# Supplementary Note: Single-residue mutations in a two-helix minibinder against a carp cystatin domain-containing protein

The target was the cystatin domain-containing protein from *Cyprinus carpio*.

Target sequence: MIMSRRRRSSSSAQLERQPLLLLLVNLRISRTMGGSNSSTAVMSDWSPVKPVTPEVKRMCLEMKSQVEESAGVNFAVYIPVDFISTNECGINYTYVIKVDVGGETCVHVKIFQAAGGERNVQDTRYPKSNSDPLFPF

Starting binder sequence: DEEEEEDDEDIDEEYRRQKRQKERYARRLLRELERLRARGGLSPKELEKEEDRAADEIIMMYMWLEQQYKRAKAEREAKKAAA

Predicted complex (target, then binder):
Amino acid sequence: MIMSRRRRSSSSAQLERQPLLLLLVNLRISRTMGGSNSSTAVMSDWSPVKPVTPEVKRMCLEMKSQVEESAGVNFAVYIPVDFISTNECGINYTYVIKVDVGGETCVHVKIFQAAGGERNVQDTRYPKSNSDPLFPF
Amino acid sequence: DEEEEEDDEDIDEEYRRQKRQKERYARRLLRELERLRARGGLSPKELEKEEDRAADEIIMMYMWLEQQYKRAKAEREAKKAAA
């Protein structure tokens, strides 16, 4: 039934009306679809949400062009505000950064930094509300 | 002790608040997936990829919330031990 929801109507109204069932469906989706490797690797030790440091802010500002390319939008307002981070045994850092883009709207940006110092934007989530949670993705 | 109960209650209240925020977000994300599926225009493989991404995000979000909660409790205990 869960695997077939994408082929049939999936009873989307039922999912929206039953929050506990929605949560259970979410857990089943992850269990049936996710390989243990991908789930385990992504759920390493992520930091709490912290205000951007000068270094994280600079990195995020330097990567603005890649963020805009990923999001498909040019941002007139681009103010990094909060972030979370993780690393692989003290090497290869990944950052997820909340960036205020004006109008009560944010972009959430995922940036990878390799041990050699190379950086790239791996993904973005846009548009986001200022009230949307910042979490690892 | 009343001070200890208030501190633990604040941590628990913050956990419940964040859990509700994340539940609302998860429901919104799943509704967006249903709209995407109903609209058409994606192949079954493309839709499956979007569903996998959403599932991973939701699981990551809840697992991370649990890690934050455990960390807050551990820090409270360390503060009590230092006092």
């Amino acid at each position: 039934m869960i695997m077939s929801r994408r082929r049939r109507s999936s009873s989307s109204a039922q999912l929206e009306r039953q929050p506990l069932l929605l949560l259970l469906v979410n857990l089943r989706i992850s269990r049936t679809m996710g390989g243990s490797n991908s789930s385990t690797a992504v759920m390493s030790d992520w930091s709490p949400v912290k205000p951007v440091t000068p270094e994280v802010k600079r990195m995020c500002l330097e990567m603005k062009s890649q963020v805009e390319e990923s999001a498909g939008v040019n941002f007139a307002v681009y103010i990094p505000v909060d972030f979370i981070s993780t690393n692989e045994c003290g090497i290869n850092y990944t950052y997820v950064i909340k960036v205020d883009v004006g109008g009560e709207t944010c972009v959430h940006v995922k940036i990878f930094q390799a041990a050699g110092g190379e950086r790239n934007v791996q993904d973005t989530r846009y548009p986001k509300s200022n009230s949307d949670p910042l979490f690892p993705f | 002790d009343e001070e200890e109960e208030e501190d633990d209650e604040d941590i628990d209240e913050e956990y419940r608040r964040q859990k509700r925020q994340k539940e609302r977000y998860a429901r919104r994300l799943l509704r967006e997936l249903e709209r995407l599926r109903a609209r058409g225009g994606l192949s079954p493989k493309e839709l499956e990829k979007e569903e996998d991404r959403a599932a991973d995000e939701i699981i990551m979000m809840y697992m991370w919330l649990e890690q934050q909660y455990k960390r807050a409790k551990a820090e409270r205990e360390a503060k009590k031990a230092a006092a």

The structures and the effects on binding described here were all computed by a prediction model, none was measured, and real binding may differ.

## Helix 2 against the target's C-terminal loop and Arg125

The first step tested Met60Phe in the starting design, which was then the current lead. For the Met60Phe variant, the strength of binding was predicted to shrink, and the mutation was not kept. Met60, on the binder's helix 2, had packed against the target's loop residues Met43 and Pro136. With phenylalanine, the model could not settle on a reliable placement, so no new contacts can be described. The rigid aromatic ring may fit this spot less well than the flexible methionine.

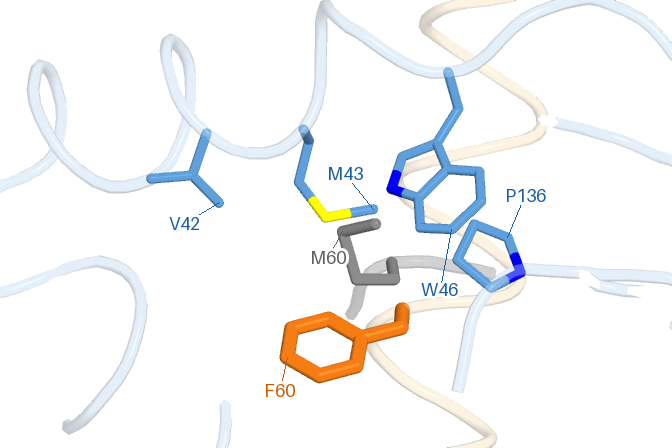
Close-up of Met60Phe with the target's Val42, Met43, Trp46 and Pro136; the old side chain is gray, the new one orange and the target's residues blue. In every panel, a dashed line is a polar contact in that particular model; only those that persist from model to model count as bonds in the text.

The next step, Arg53Trp, lay earlier on helix 2. Owing to Arg53Trp, the complex was predicted to stay about as strong as before, so the current lead stood. Arg53 had made no lasting contact with the target. Trp53 only grazed the target's Arg125, while the binder's modelled position shifted. A large aromatic side chain with so little to rest on probably had little to contribute.

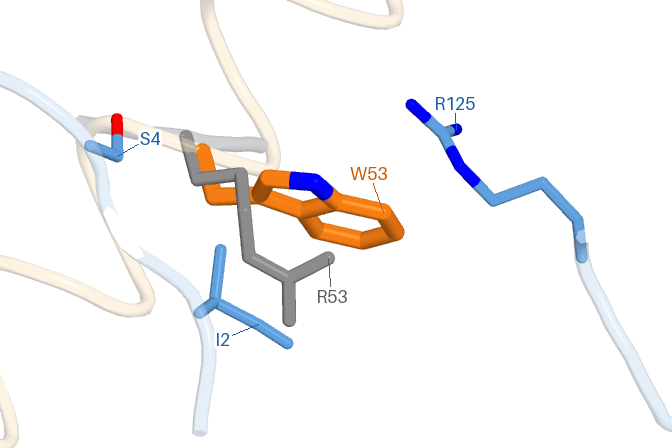
Close-up of Arg53Trp, with the old binder laid onto the new pose and the target's Ile2, Ser4 and Arg125 drawn.

Glu57Arg followed, one turn further along the helix. On this prediction, Glu57Arg would make binding weaker, and the lead was unchanged. Glu57 had formed a salt bridge with the target's Arg125 and packed against its Phe135. The model found no dependable placement for the arginine variant. A likely reason is charge: arginine would set a positive side chain against the positive Arg125.

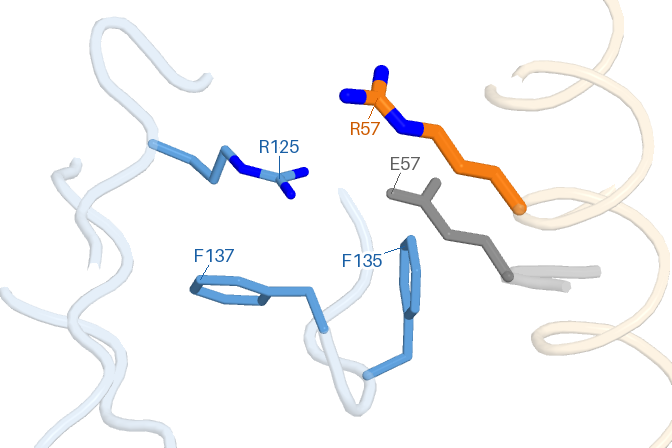
Close-up of Glu57Arg with the target's Arg125, Phe135 and Phe137.

The same position was then given a small hydrophobic side chain, Glu57Val. Were the binder to take on Glu57Val, the predicted result would be a loss of binding; the glutamate stayed in the lead. Again the modelled placement was too uncertain to read contacts from. Valine has no charge with which to replace the salt bridge to the target's Arg125, which may account for the loss even without the repulsion expected of arginine.

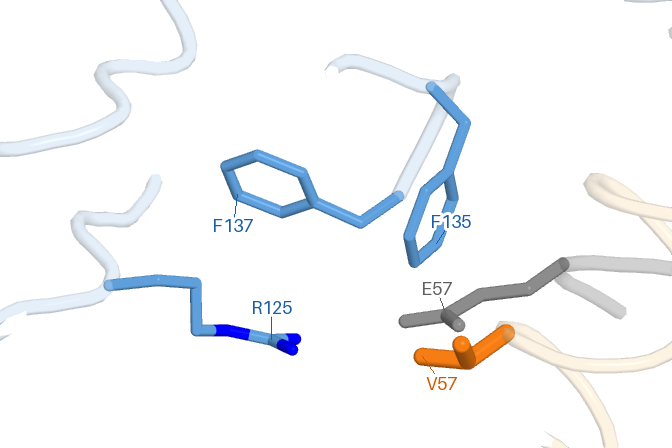
Close-up of Glu57Val with the target's Arg125, Phe135 and Phe137.

Change: Met61Thr. Predicted effect on the binder's hold on the target: looser. The mutation was set aside. Met61, also on helix 2, had packed against the target's Phe135. Threonine left the model without a trustworthy placement. It is shorter and more polar than methionine, so it probably offers less to an aromatic neighbor.

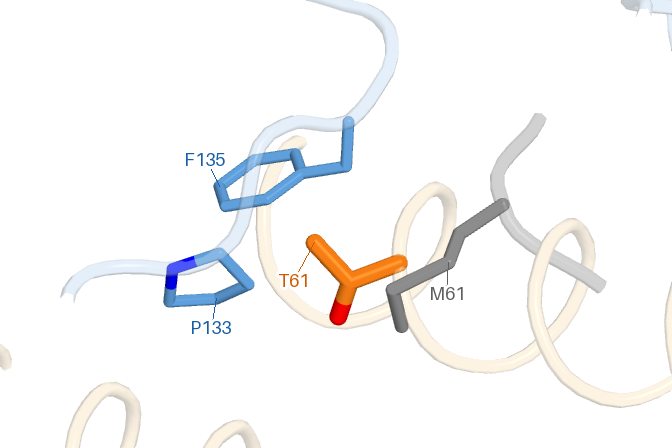
Close-up of Met61Thr with the target's Pro133 and Phe135.

## The far end of helix 2 and the target's Asp45 loop

The step after that was Arg71Lys, near the end of helix 2. Taken alone, the Arg71Lys variant may well bind the target more tightly than the current lead, according to the model, and it became the new lead. Arg71 had formed a salt bridge with the target's Asp45, hydrogen-bonded to the backbone of Trp46 and packed against Pro48. Lys71 kept the first two contacts and gave up the third. The pose also shifted, bringing the binder's Ile58 and Tyr62 onto the target's Leu21 and Ile59 onto its Val25. These added hydrophobic contacts may have contributed to the gain.

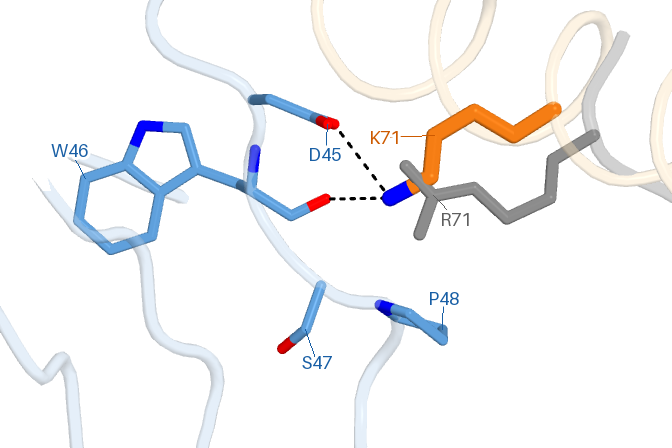
Close-up of Arg71Lys with the target's Asp45, Trp46, Ser47 and Pro48.

Glu66Asn was tried next on this new lead. For the Glu66Asn variant, the strength of binding was predicted to persist, and the lead did not change. Neither Glu66 nor Asn66 held a steady contact with the target. The binder's Ile59 and Tyr62 lost their packing on the target's Val25 and Leu21, yet the prediction barely moved, which suggests that those contacts counted for little here.

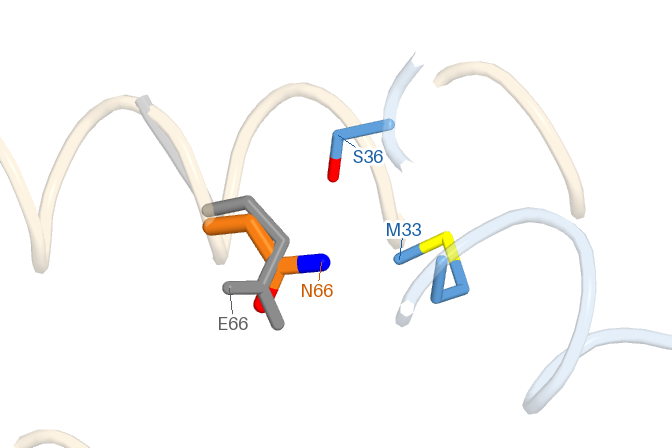
Close-up of Glu66Asn, with the old binder laid onto the new pose and the target's Met33 and Ser36 drawn.

## Helix 1 and the target's N-terminal helix

Attention moved to helix 1 with Glu14Tyr. Owing to Glu14Tyr, the complex was predicted to weaken, and the mutation was dropped. Residue 14 touched nothing on the target before or after. Elsewhere, the binder's Gln21, Ile58 and Met60 lost their packing on the target's Pro133, Leu21 and Pro136. Those losses fit the weaker prediction, but the contacts do not show how residue 14 caused them.

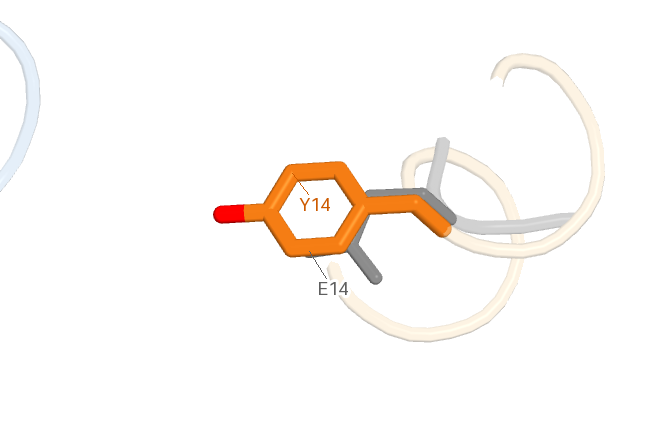
Close-up of Glu14Tyr, with the old binder laid onto the new pose and no target residue close enough to be drawn.

Ile58Gln exchanged a hydrophobic side chain on helix 2 for a polar one. On this prediction, Ile58Gln would make binding no different, and isoleucine remained. Ile58 had packed against the target's Leu21; Gln58 made no steady contact. The binder's Tyr25, Ala55 and Tyr62 also lost packing on the target's Phe135, Arg28 and Leu21, while its Met61 gained packing on Pro133. The contacts do not explain why the balance came out even.

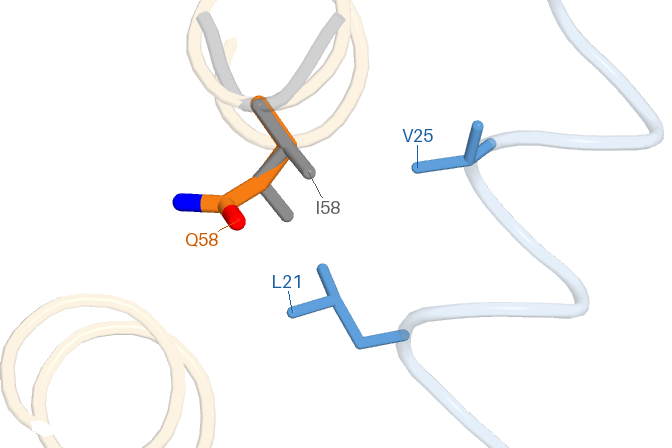
Close-up of Ile58Gln with the target's Leu21 and Val25.

Glu48Arg reversed a charge near the start of helix 2. Were the binder to take on Glu48Arg, the predicted result would be no real change in binding, so it was not carried forward. Glu48 had packed against the target's Arg31 and formed a salt bridge with it. Arg48 made no steady contact, as expected for two positive side chains. The salt bridge seems to have added little in this setting.

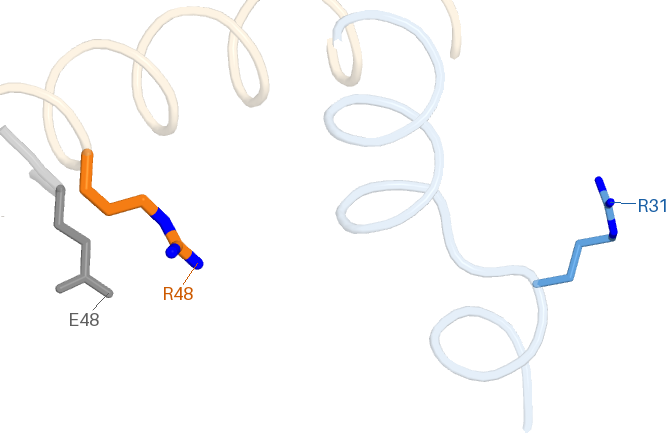
Close-up of Glu48Arg with the target's Arg31.

Change: Asp56Leu. Predicted effect on the binder's hold on the target: much looser. The lead kept its aspartate. Asp56, on helix 2, had packed against the target's Arg28 and formed a salt bridge with it. The leucine variant had no placement the model could support. Leucine cannot pair with a positive charge, which may be part of the reason for so large a drop.

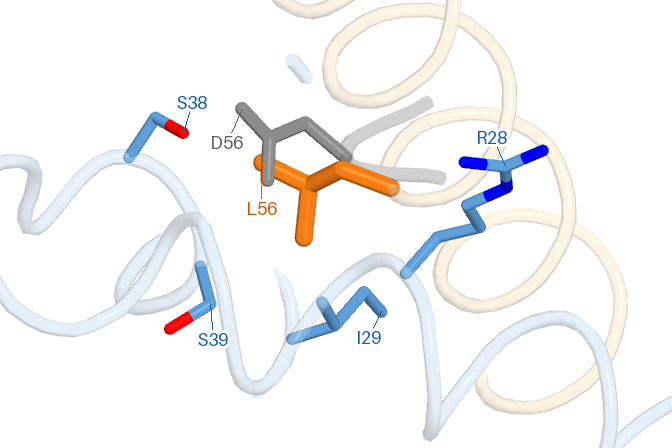
Close-up of Asp56Leu with the target's Arg28, Ile29, Ser38 and Ser39.

Arg28His concerned the binder's own Arg28, on helix 1. Taken alone, the Arg28His variant may well bind the target less tightly than the current lead, by this prediction, and arginine stayed. The binder's Arg28 had formed a salt bridge with the target's Asp132, whereas His28 made no steady contact. Histidine is shorter and usually carries less positive charge, which may explain the lost pairing. The binder's Ile59 and Tyr62 also lost packing on the target's Val25 and Leu21.

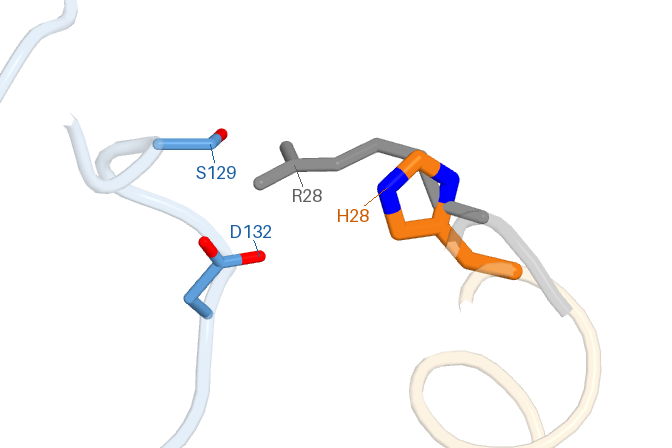
Close-up of Arg28His with the target's Ser129 and Asp132.

Ala55Gln enlarged a small residue on helix 2. For the Ala55Gln variant, the strength of binding was predicted to persist, and alanine was retained. Ala55 had packed against the target's Arg28; Gln55 packed against Leu27 instead, and the pose shifted. The binder's Ile58 moved from the target's Leu21 to Leu24, Ile59 left Val25, and Asp56 lost its salt bridge with Arg28. The new contacts may have offset the old.

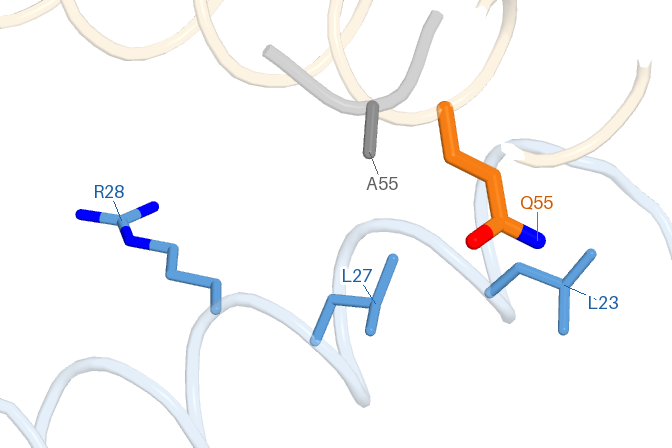
Close-up of Ala55Gln with the target's Leu23, Leu27 and Arg28.

## Residues 57, 64 and 59 on helix 2

Position 57 was revisited with Glu57Asp, which shortens the side chain but keeps its negative charge. Owing to Glu57Asp, the complex was predicted to strengthen greatly, and this variant became the new lead. Asp57 preserved both the salt bridge with the target's Arg125 and the packing on Phe135. The binder's Trp64 gained a hydrogen bond to the backbone of Ser47, while Ala55, Asp56 and Ile58 lost contacts with the target's Arg28 and Leu21. Retained charge fits the result, but the contacts do not explain the size of the gain.

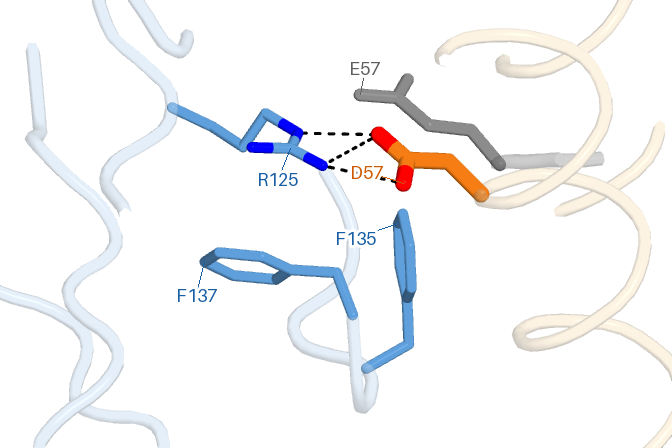
Close-up of Glu57Asp with the target's Arg125, Phe135 and Phe137.

Trp64Tyr then replaced the largest aromatic side chain at the interface. On this prediction, Trp64Tyr would make binding stronger, and tyrosine entered the lead. Both residues packed against the target's Met43, Trp46, Ile84, Phe135 and Pro136 and hydrogen-bonded to the backbone of Ser47. Tyr64 gave up packing on Pro48 and Val49 but added a hydrogen bond to the backbone of Val49. Elsewhere, the binder's Leu30 packed on the target's Leu24, and Glu48 and Asp56 formed salt bridges with its Arg31 and Arg28. Tyrosine's mix of aromatic and polar character may suit this site.

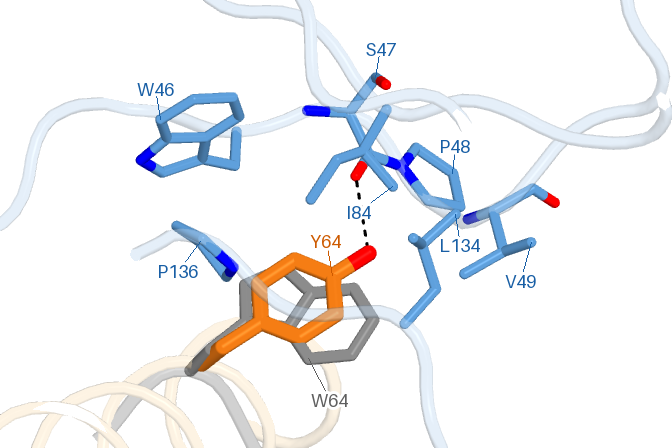
Close-up of Trp64Tyr with the target's Trp46, Ser47, Pro48, Val49, Ile84, Leu134 and Pro136.

Ile59Gly removed nearly all of a side chain on helix 2. Were the binder to take on Ile59Gly, the predicted result would be no clear change in binding, and isoleucine was kept. Ile59 had packed against the target's Arg28; Gly59 made only slight contact with Ile29. The binder's Leu30 lost its packing on Leu24, and Ile58 moved from Leu21 to Val25. The lost side chain apparently mattered little to the prediction.

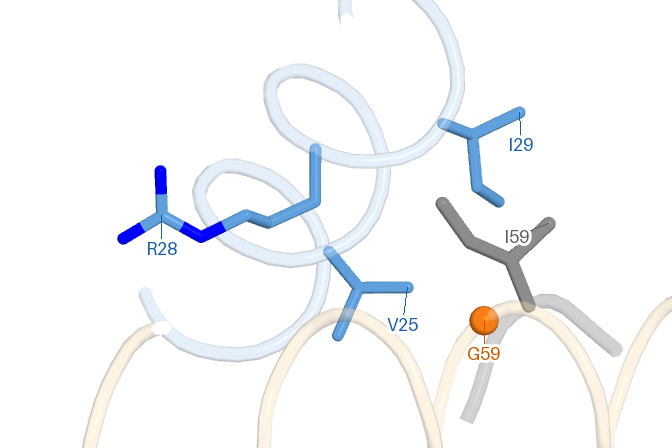
Close-up of Ile59Gly with the target's Val25, Arg28 and Ile29.

## The final design and what this target wants

The best design overall was the one reached with Trp64Tyr. It combined Arg71Lys, Glu57Asp and Trp64Tyr, and was predicted to bind far more strongly than the starting design.

Final binder sequence: DEEEEEDDEDIDEEYRRQKRQKERYARRLLRELERLRARGGLSPKELEKEEDRAADDIIMMYMYLEQQYKKAKAEREAKKAAA

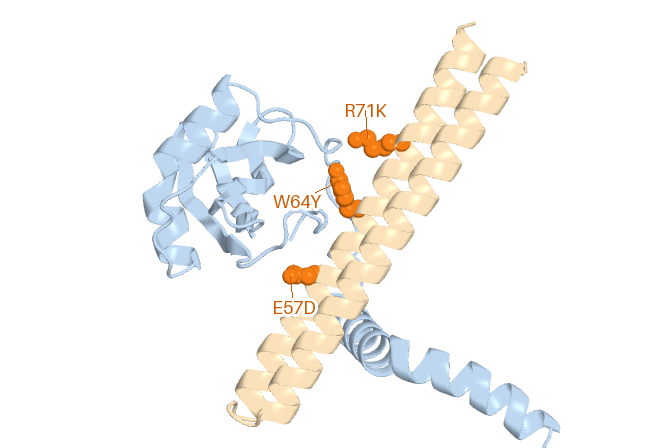
The whole final complex, with the target in pale blue, the binder in pale orange and the side chains that differ from the start shown as orange spheres.

The predictions favor a negative side chain at position 57, facing the target's Arg125. Aspartate ranked above glutamate there, while arginine and valine both fell short. At position 64, they favor an aromatic residue that can also hydrogen-bond to the target's Ser47 loop, with tyrosine ahead of tryptophan. At position 71, a positive side chain near the target's Asp45 suits the site, and lysine did better than arginine.

Methionine is the safer choice at positions 60 and 61, where phenylalanine and threonine, respectively, were predicted to weaken binding. On helix 1, arginine at position 28 is favored over histidine, in keeping with its pairing to the target's Asp132.

Position 56 calls for more caution. Leucine was strongly disfavored, so keeping aspartate is sensible, yet its salt bridge with the target's Arg28 disappeared in other variants without a predicted loss. That contact alone may not explain the position's importance.

The particular changes tried at positions 48, 53, 55, 58, 59 and 66 made little predicted difference, so these look like lower priorities. Tyrosine at position 14 is best avoided, even though that residue lies away from the target. Overall, the predictions favor matching charges to the target's Arg125, Asp45 and Asp132, and keeping well-fitted hydrophobic and aromatic side chains against its Met43, Phe135 and Pro136.